Design review: a 72-residue minibinder against an AraC-like DNA-binding protein

Target, an AraC-like DNA-binding protein from the Rhizobium/Agrobacterium group (possibly one domain of it): MLEIVFPAEDLRSVVHSYWVVEDLTGRYSGELIRTSPIPFAVLSVNMGRPNMLAEGGTVPDVSLLGLQTQARAWKSVPGTRFVMMMLTIKGFVRLFPNMGIGSADTLLDFSDVFGDPSARVLKSSIGEGQTSQQIASVLDGWIVRRMSKGSSSFESRQLAVAYDVIRAGGLVEAAAQHVGMGSRQLHRLFVRHIGVAPKQVADIERLHHSLSEVQRGGKSSLEGYSDQSHQIRQWRRRLNLTPGAYAETSDQQMERYFGQARNVPPLSYYL

Starting binder: RRRRRRVVLRFPRSMFAFLYFGRVDDEDELRRLLPEALELYRRVEDEDDDAAEFVARVISQLIVVLDRFRRR

A model of the two together, with the target as the first chain:
């Protein structure tokens, strides 16, 4: 089962949505879940069993996934039940300032970073008898409380403004000028808070847009890429696929359900 | 107070399989998913813009998948 619950309207700049996932019977046990780089961090709370890492090992009871720069794979197991908080980049910086270094492509154990009591408070607030609406209300409250423990710094606000320029398709140099910084200063700000350079953020935003176009049955435009070779290199680097191969994979996935399938696993639906 | 009025997108099993695993159990389930997604969109389109946008993206992807079946 999948339920997606949206936060209170005044929190949507911080968290996009809450995803409540359940596979108690293990109907999809052993199925690969392949996630692409997206401009979100994910704070997860296990209420049953978590997904497994594709190469073995388990997800912590409370975990924070930093920005992905590469595709990741996970496995479903019987008895899975958890909630994911899809944190915007601005939300990640606001809730977890200065958490960038070492966070990119990293699944952090919340207890290891913030201590057992903090993880236990969050974990214990989410129970088996709660509806997805009740879970969302608890998590809204947790976000509000977390924000009240510290004000937004001037640097965090500068990052948010620079990020808006980059997300709108602006050049990294233009984003730096817009906030009164040199490119080196902006680079250090992004690495300190979100773990990736401004150019990497731009690449992830561009890739996310390109993937979404292909998923909707369109051909991916070269918007934001210098040429097709540039686009193909970014897709290969971050997804280990080309736009053409991914479009063919979508056809192969349909053939698998209604005929012979090829061995390239699908990518999960995106935000 | 309107703080308790939340939009929840509840996805049936076959739509969960489609969205999360990229899998469809059978063609008859796939053909039912589009009317269900359209009904969900009608319920949320005036309630929550972000929920409506999410469902609209799901509908667009379902149309692509269903159109490929018609070519067979």
């Amino acid at each position: 089962m999948l339920e997606i619950v949206f936060p209170a309207e005044d929190l949507r700049s911080v968290v996009h949505s809450y995803w409540v996932v359940e596979d108690l019977t293990g109907r999809y046990s052993g199925e690969l879940i392949r996630t692409s780089p997206i401009p979100f961090a994910v704070l997860s709370v296990n209420m049953g069993r978590p997904n497994m890492l594709a190469e073995g090992g388990t997800v912590p009871d409370v975990s924070l996934l930093g920005l992905q720069t590469q595709a990741r794979a996970w496995k479903s197991v019987p008895g899975t039940r958890f909630v994911m908080m899809m944190l915007t980049i601005k939300g990640f910086v606001r809730l977890f300032p200065n958490m960038g270094i070492g966070s990119a492509d990293t699944l952090l154990d919340f207890s290891d970073v913030f201590g057992d009591p903090s993880a236990r408070v969050l974990k214990s607030s989410i129970g088996e008898g709660q509806t997805s609406q009740q879970i969302a209300s608890v998590l809204d409250g947790w976000i509000v409380r977390r924000m009240s423990k510290g004000s937004s710094s001037f640097e965090s606000r500068q990052l948010a403004v620079a990020y808006d320029v980059i997300r709108a398709g602006g050049l990294v140099e233009a984003a730096a000028q817009h906030v009164g910084m040199g490119s080196r200063q902006l680079h250090r700000l992004f690495v300190r808070h979100i773990g990736v350079a401004p150019k990497q953020v731009a690449d992830i935003e561009r890739l996310h847009h390109s993937l979404s176009e292909v998923q909707r049955g369109g051909k991916s435009s070269l918007e934001g890429y210098s040429d097709q070779s540039h686009q193909i290199r970014q897709w290969r680097r971050r997804l280990n696929l080309t736009p053409g191969a991914y479009a063919e994979t979508s056809d192969q996935q349909m053939e698998r359900y209604f005929g012979q399938a090829r061995n390239v696993p699908p990518l999960s639906y995106y935000l | 107070r309107r703080r308790r009025r939340r939009v929840v997108l509840r996805f049936p099993r076959s739509m969960f399989a489609f969205l999360y695993f990229g899998r469809v159990d059978d063609e008859d389930e796939l053909r039912r998913l589009l009317p269900e997604a359209l009904e969900l969109y009608r319920r949320v389109e005036d309630e929550d813009d972000d929920a409506a946008e999410f469902v609209a993206r799901v509908i667009s992807q379902l149309i692509v998948v269903l159109d490929r079946f018609r070519r067979r």

No binder described here was ever made or tested; the structures are computed models, and every statement about binding is a prediction.

1. The first mutant carried L9K and Q61L. Together the two replacements made predicted binding much weaker than that of the template, meaning the best design so far. In the template, binder L9 sat on the first strand, where its backbone was hydrogen-bonded to the backbone of target I4 and its side chain lay against target F6. Binder Q61, on the third helix, touched target Y269. The mutant's model gave no reliable placement, so its new contacts cannot be read. Lysine probably suited F6 poorly, since it put a charge beside an oily ring, but the pair was not separated. The template stayed as it was.

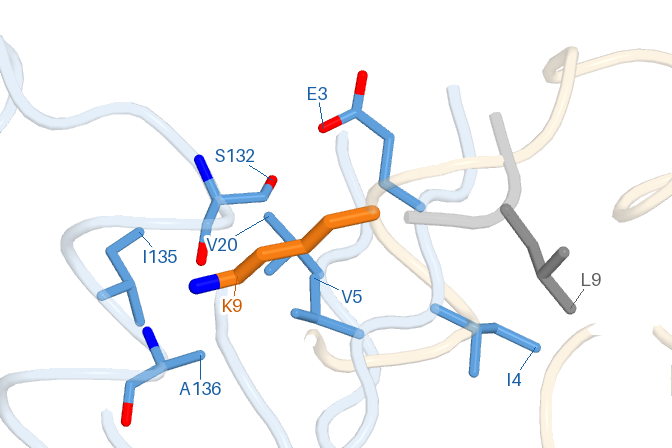
Close-up of L9K laid onto the earlier design's pose, with the old side chain in gray, the new one in orange and target residues including I4, V5 and A136 in blue. Only one of the repeated predictions is pictured each time, with dashes for its possible hydrogen bonds; the text counts only contacts that most of the models share.

2. The next mutant had one replacement, L9F. Following L9F, this binder was predicted to bind the target far more weakly. The leucine it replaced touched target F6, while the strand backbone paired with I4. Phenylalanine is also oily, so loss of greasy character cannot be the explanation. Its larger, rigid ring may simply have been too big for the space leucine had filled. The model again offered no dependable pose to check this against, and L9 was kept.

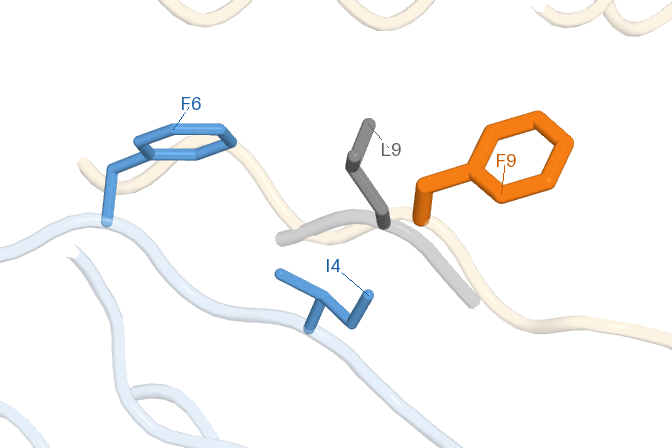
Close-up of L9F beside target residues I4 and F6.

3. This mutant combined R6K and V24A. Its affinity for the target was estimated to be far lower than that of the template. Binder R6, in the loop before the first strand, had been busy: it touched target V5, Q133 and A136, hydrogen-bonded to S137 and to the backbone of F6, and formed a salt bridge with D140. Binder V24, in another loop, touched Y257 and hydrogen-bonded to it through its own backbone. Lysine keeps arginine's positive charge but has fewer groups for hydrogen bonding, which may have cost part of that network. Without a trustworthy pose, the loss cannot be divided between the two replacements. Neither was carried forward.

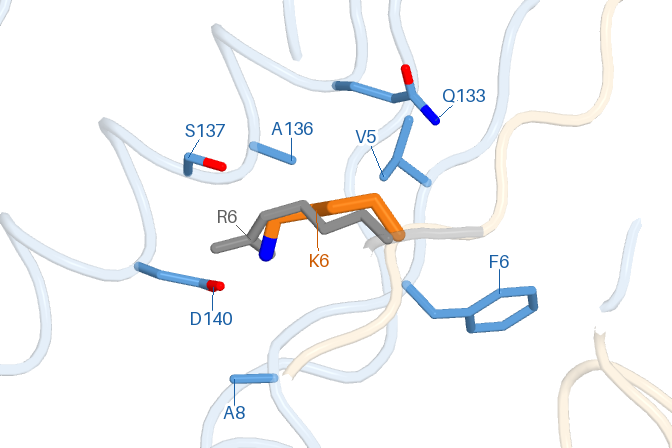
Close-up of R6K with target residues V5, F6, Q133, A136, S137 and D140.

4. Here F11V and F16M were made together. Tagged F11V and F16M, the binder was now predicted to bind the target more readily. Binder V11, in the loop after the first strand, kept the backbone pairing with target L2 and still touched its side chain, but lost contact with I4. Binder M16, on the first helix, kept M1 and L2 but gave up V21 and Y28. The edited positions therefore made fewer contacts, not more. The placement also moved: binder V7 gained a backbone hydrogen bond with F6, and binder R57 came to rest on S212 and Y270. The gain may lie in that shift, though the contacts do not settle it. Both replacements went into the new template.

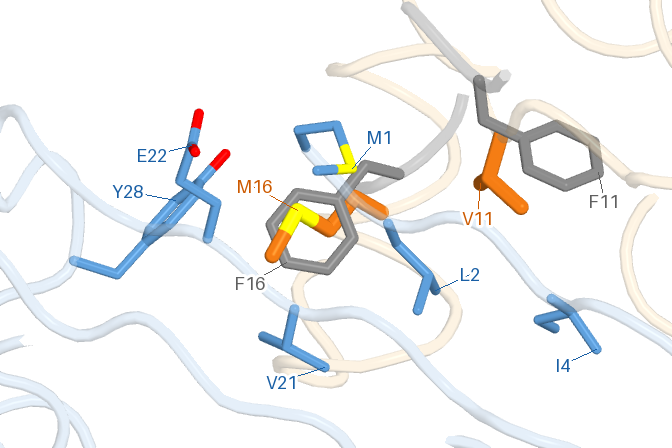
Close-up of F11V and F16M with target residues M1, L2, I4, V21 and Y28.

5. On the new template, R31L and A51E were tried together. Benchmarked against the template, the R31L and A51E variant ranked far lower for predicted binding. Binder R31, on the second helix, had reached target Q228 only through a backbone hydrogen bond, which does not depend directly on its side chain. Binder A51, on the third helix, was a small residue resting against target F6. Glutamate there would have brought bulk and negative charge to an oily contact, a plausible source of trouble. The modelled complex was too uncertain to confirm it, and the pair was not split. The template did not change.

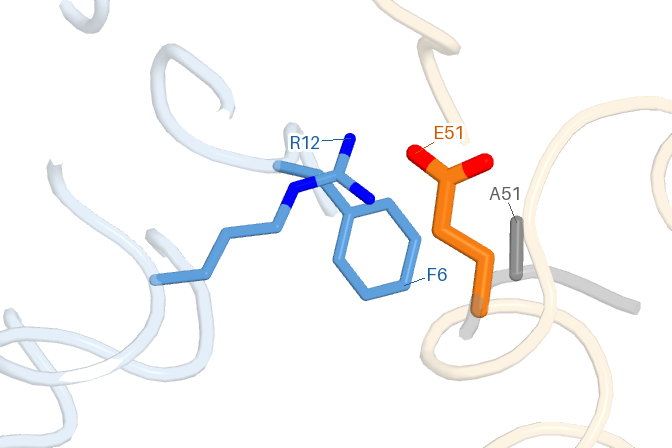
Close-up of A51E near target residues F6 and R12.

6. This mutant carried D48L alone. D48L made predicted binding much weaker. Binder D48, in the loop leading into the third helix, had formed a salt bridge with target R12. Leucine has no charge and cannot replace that partnership, which probably left R12 less well matched. As the replacement was made alone, the drop belongs to it, although no confident placement came with it to show what else changed. D48 was retained.

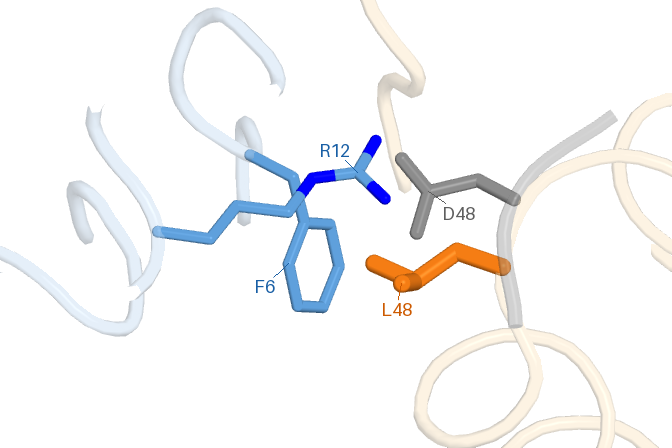
Close-up of D48L near target residues F6 and R12.

7. The replacement here was Y41R, again on its own. Following Y41R, this binder was predicted to bind the target far more weakly. Binder Y41, on the second helix, had lain against target W235. Swapping an aromatic residue for a long charged one probably gave up a good ring-to-ring match. The model did not place the mutant reliably, so whether arginine found another partner is unknown. Y41 stayed in the template.

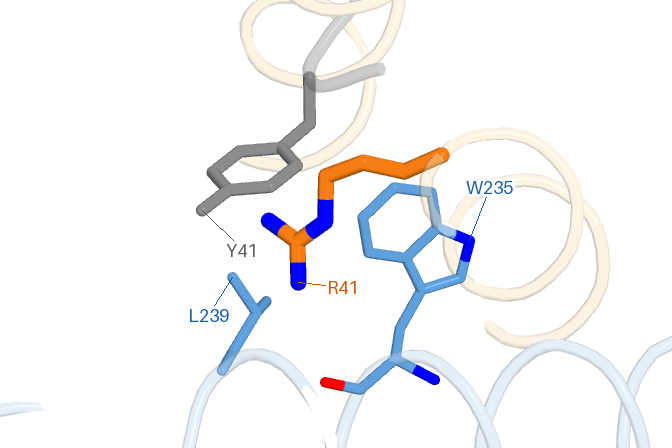
Close-up of Y41R laid onto the earlier design's pose, with target residues W235 and L239.

8. R1Q and L9Y were combined in this mutant. Its affinity for the target was estimated to be far lower than that of the template. Binder R1, at the start of the chain, had only a marginal contact with target E9. Binder L9 still paired with I4 through the backbone and touched F6 through its side chain. Tyrosine, like the phenylalanine tried earlier, is larger than leucine, so crowding is again a reasonable guess. The two replacements were not tested apart, and the mutant had no dependable pose. Both original residues were kept.

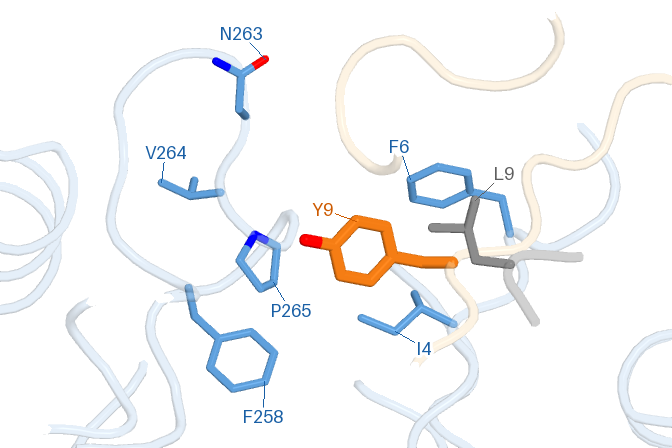
Close-up of L9Y with target residues I4, F6, N263, V264 and P265.

9. This mutant paired R57S with Q61R, both on the third helix. Tagged R57S and Q61R, the binder was now predicted to bind the target less readily. Binder R57 had hydrogen-bonded to target S212 and touched S212 and Y270; the short S57 had only a faint contact with R216. Binder Q61 had hydrogen-bonded to Y269 and touched Y269 and Y270. R61 instead bonded to Q215, touched Q215 and Y269, and came close to R216. Two positive charges near each other probably did not help. The placement moved as well, and binder L19, F54 and V58 all lost contact with Y270. The shares of the two replacements remain unknown, and neither was kept.

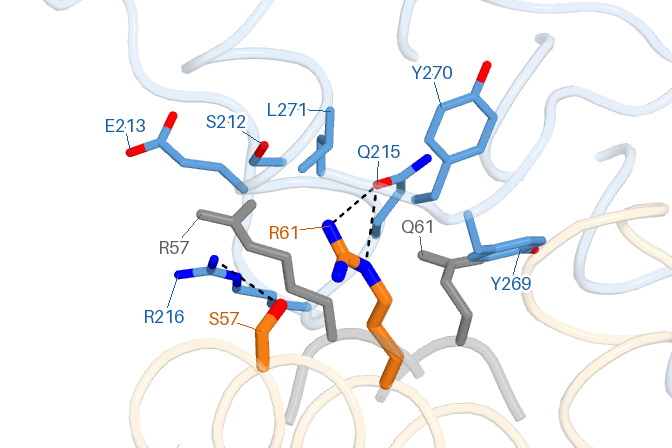
Close-up of R57S and Q61R with target residues S212, Q215, R216, Y269 and Y270.

10. R6F and D50E were made together. Benchmarked against the template, the R6F and D50E variant ranked far lower for predicted binding. Binder R6 touched target V5, Q133 and A136 and held S137, D140 and the backbone of F6 through polar contacts. Binder D50, on the third helix, touched F6 and formed a salt bridge with R12. Phenylalanine could still have met the oily neighbors, but it has no polar group to offer D140, which may have mattered. Glutamate keeps the charge of aspartate on a longer side chain. With no reliable model, the two effects cannot be told apart, and the template stood.

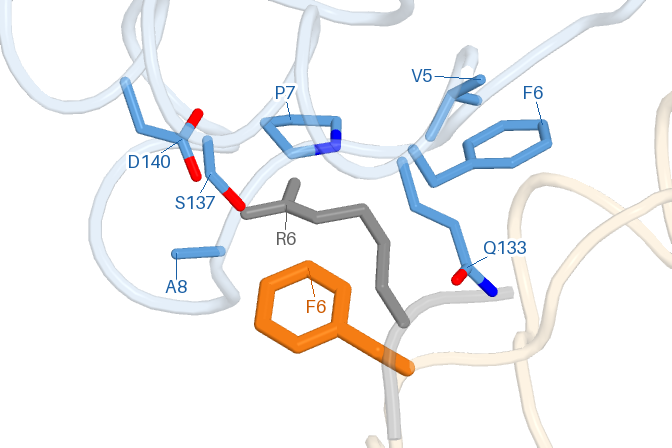
Close-up of R6F laid onto the earlier design's pose, with target residues V5, F6, Q133, S137 and D140.

11. The single replacement here was L19I, on the first helix. L19I made predicted binding stronger. Binder L19 had touched only target Y270; I19 touched Y270, L2 and W19. Isoleucine is the same size and just as oily, so its different branching probably suited this greasy patch better. Farther off, binder R68 gained contact with Y246, while binder S60 lost V214. The replacement was made alone, so the gain is its own, and I19 joined the template.

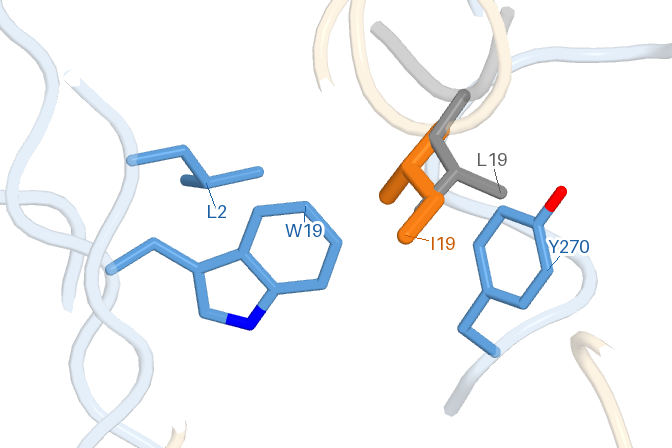
Close-up of L19I with target residues L2, W19 and Y270.

12. This mutant combined R6Y and S60A. Following R6Y and S60A, this binder was predicted to bind the target more strongly. Binder R6 had touched target V5, Q133 and A136, hydrogen-bonded to the backbone of F6 and formed a salt bridge with D140. Y6 kept those three neighbors, added P7 and S137, and exchanged the salt bridge for a hydrogen bond to D140. On the third helix, binder S60 had only weak contacts with E213, V214 and L241, whereas A60 rested properly on L241. Tyrosine probably suits this mixed site because it offers both a ring and a polar hydroxyl. The gain still belongs to the pair, and both replacements were carried forward.

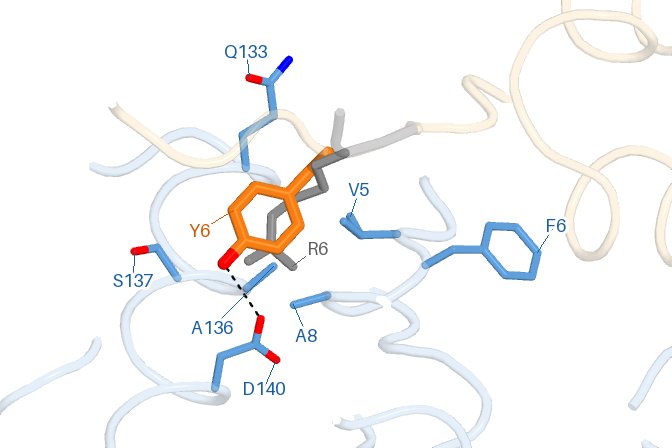
Close-up of R6Y with target residues V5, Q133, A136, S137 and D140.

13. Y20M was tried alone on the first helix. The Y20M variant's affinity for the target was estimated to be close to that of the template. Binder Y20 had touched target V21, I33 and L267 and hydrogen-bonded to N51. M20 lost that bond, along with I33 and L267, but kept V21 and gained L2 and W19. The new oily contacts probably offset the lost ones. The placement also shifted, and binder D25 gained a salt bridge with R27. With no predicted advantage, Y20 stayed.

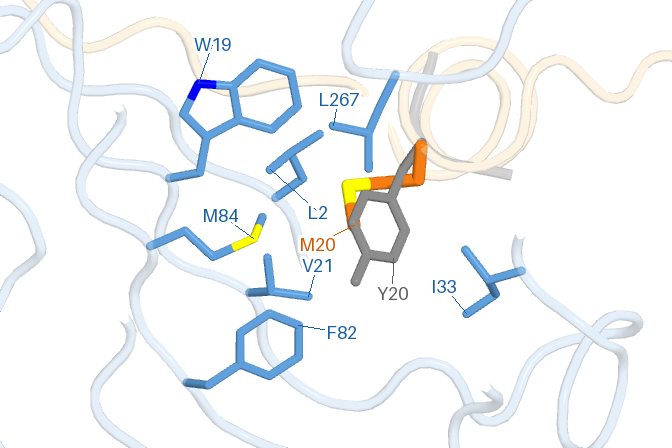
Close-up of Y20M with target residues L2, W19, V21, I33 and L267.

14. F21M and Q61R were made together. Tagged F21M and Q61R, the binder was now predicted to bind the target far less readily. On the first helix, M21 kept target Y28 and I33 and exchanged S76 for E31, a modest change. Binder Q61 lost more: its side chain had hydrogen-bonded to Y246 and to the backbone of L211, and had touched P265, Y269 and Y270. R61 kept only Y270 and gained a backbone pairing with Q215. The longer, charged arginine probably fitted this spot poorly, though the pair alone does not prove it. Neither replacement was kept.

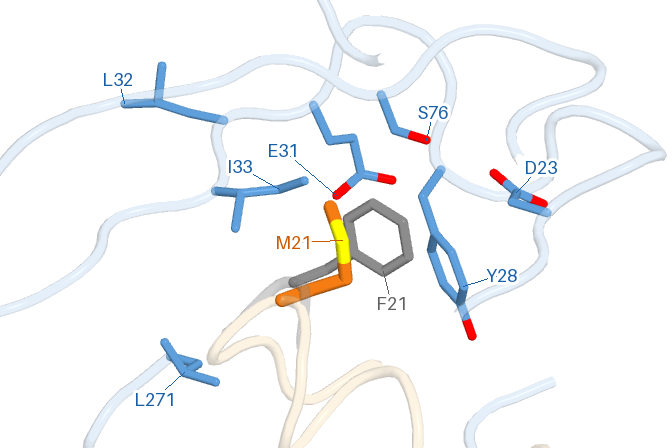
Close-up of F21M with target residues Y28, E31, I33 and S76.

15. Y20M and F21M were combined in this mutant. Benchmarked against the template, the Y20M and F21M variant ranked about equally for predicted binding. M20 gave up the hydrogen bond to target N51 and the contacts with I33 and L267, but touched L2, W19, V21 and L24. M21 kept Y28 and I33 and exchanged S76 for L24. Flexible, oily methionine probably made up in new greasy contacts for what the two rings had supplied. The template was unchanged.

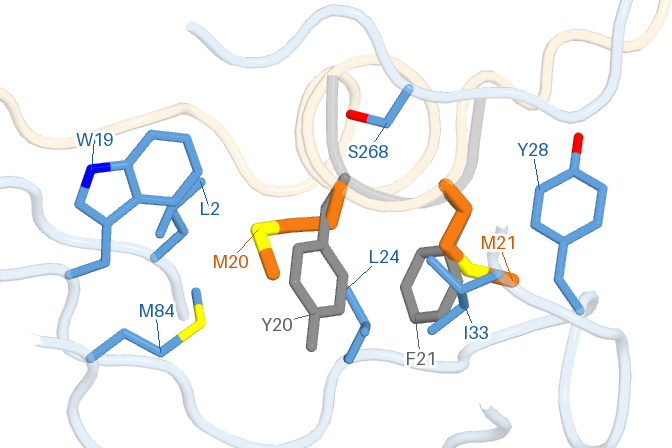
Close-up of Y20M and F21M with target residues L2, W19, L24, Y28 and I33.

The best design overall was the mutant from trial 12, carrying Y6, V11, M16, I19 and A60. It was predicted to bind far better than the starting binder.

Final binder: RRRRRYVVLRVPRSMMAFIYFGRVDDEDELRRLLPEALELYRRVEDEDDDAAEFVARVIAQLIVVLDRFRRR

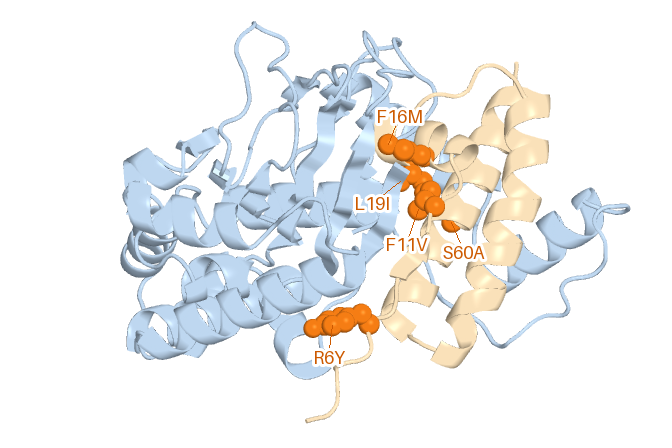
The whole final complex, with the target in pale blue, the binder in pale orange and the side chains that differ from the start shown as orange spheres.

What this target wants from a binder, as far as the predictions go, is an oily core with well-placed charges around it. At position 9 they favor leucine against target F6; phenylalanine failed alone, and lysine and tyrosine failed in pairs. At position 6 they favor tyrosine, which meets V5 and A136 and still bonds to D140, although each replacement there was tested alongside another. Position 19 favors isoleucine against L2, W19 and Y270. Position 48 needs a negative charge for R12, and position 41 an aromatic ring for W235; single replacements support keeping both.

Glutamine looks best at position 61, since arginine and leucine there came only with predicted losses, always in company. Positions 20 and 21 accept either the original rings or methionine. Valine at 11, methionine at 16 and alanine at 60 came with gains, but none was isolated. The predictions advise against bulk at position 9, loss of charge at 48 and a positive charge at 41. More tentatively, they also warn against arginine at 61 and glutamate at 51.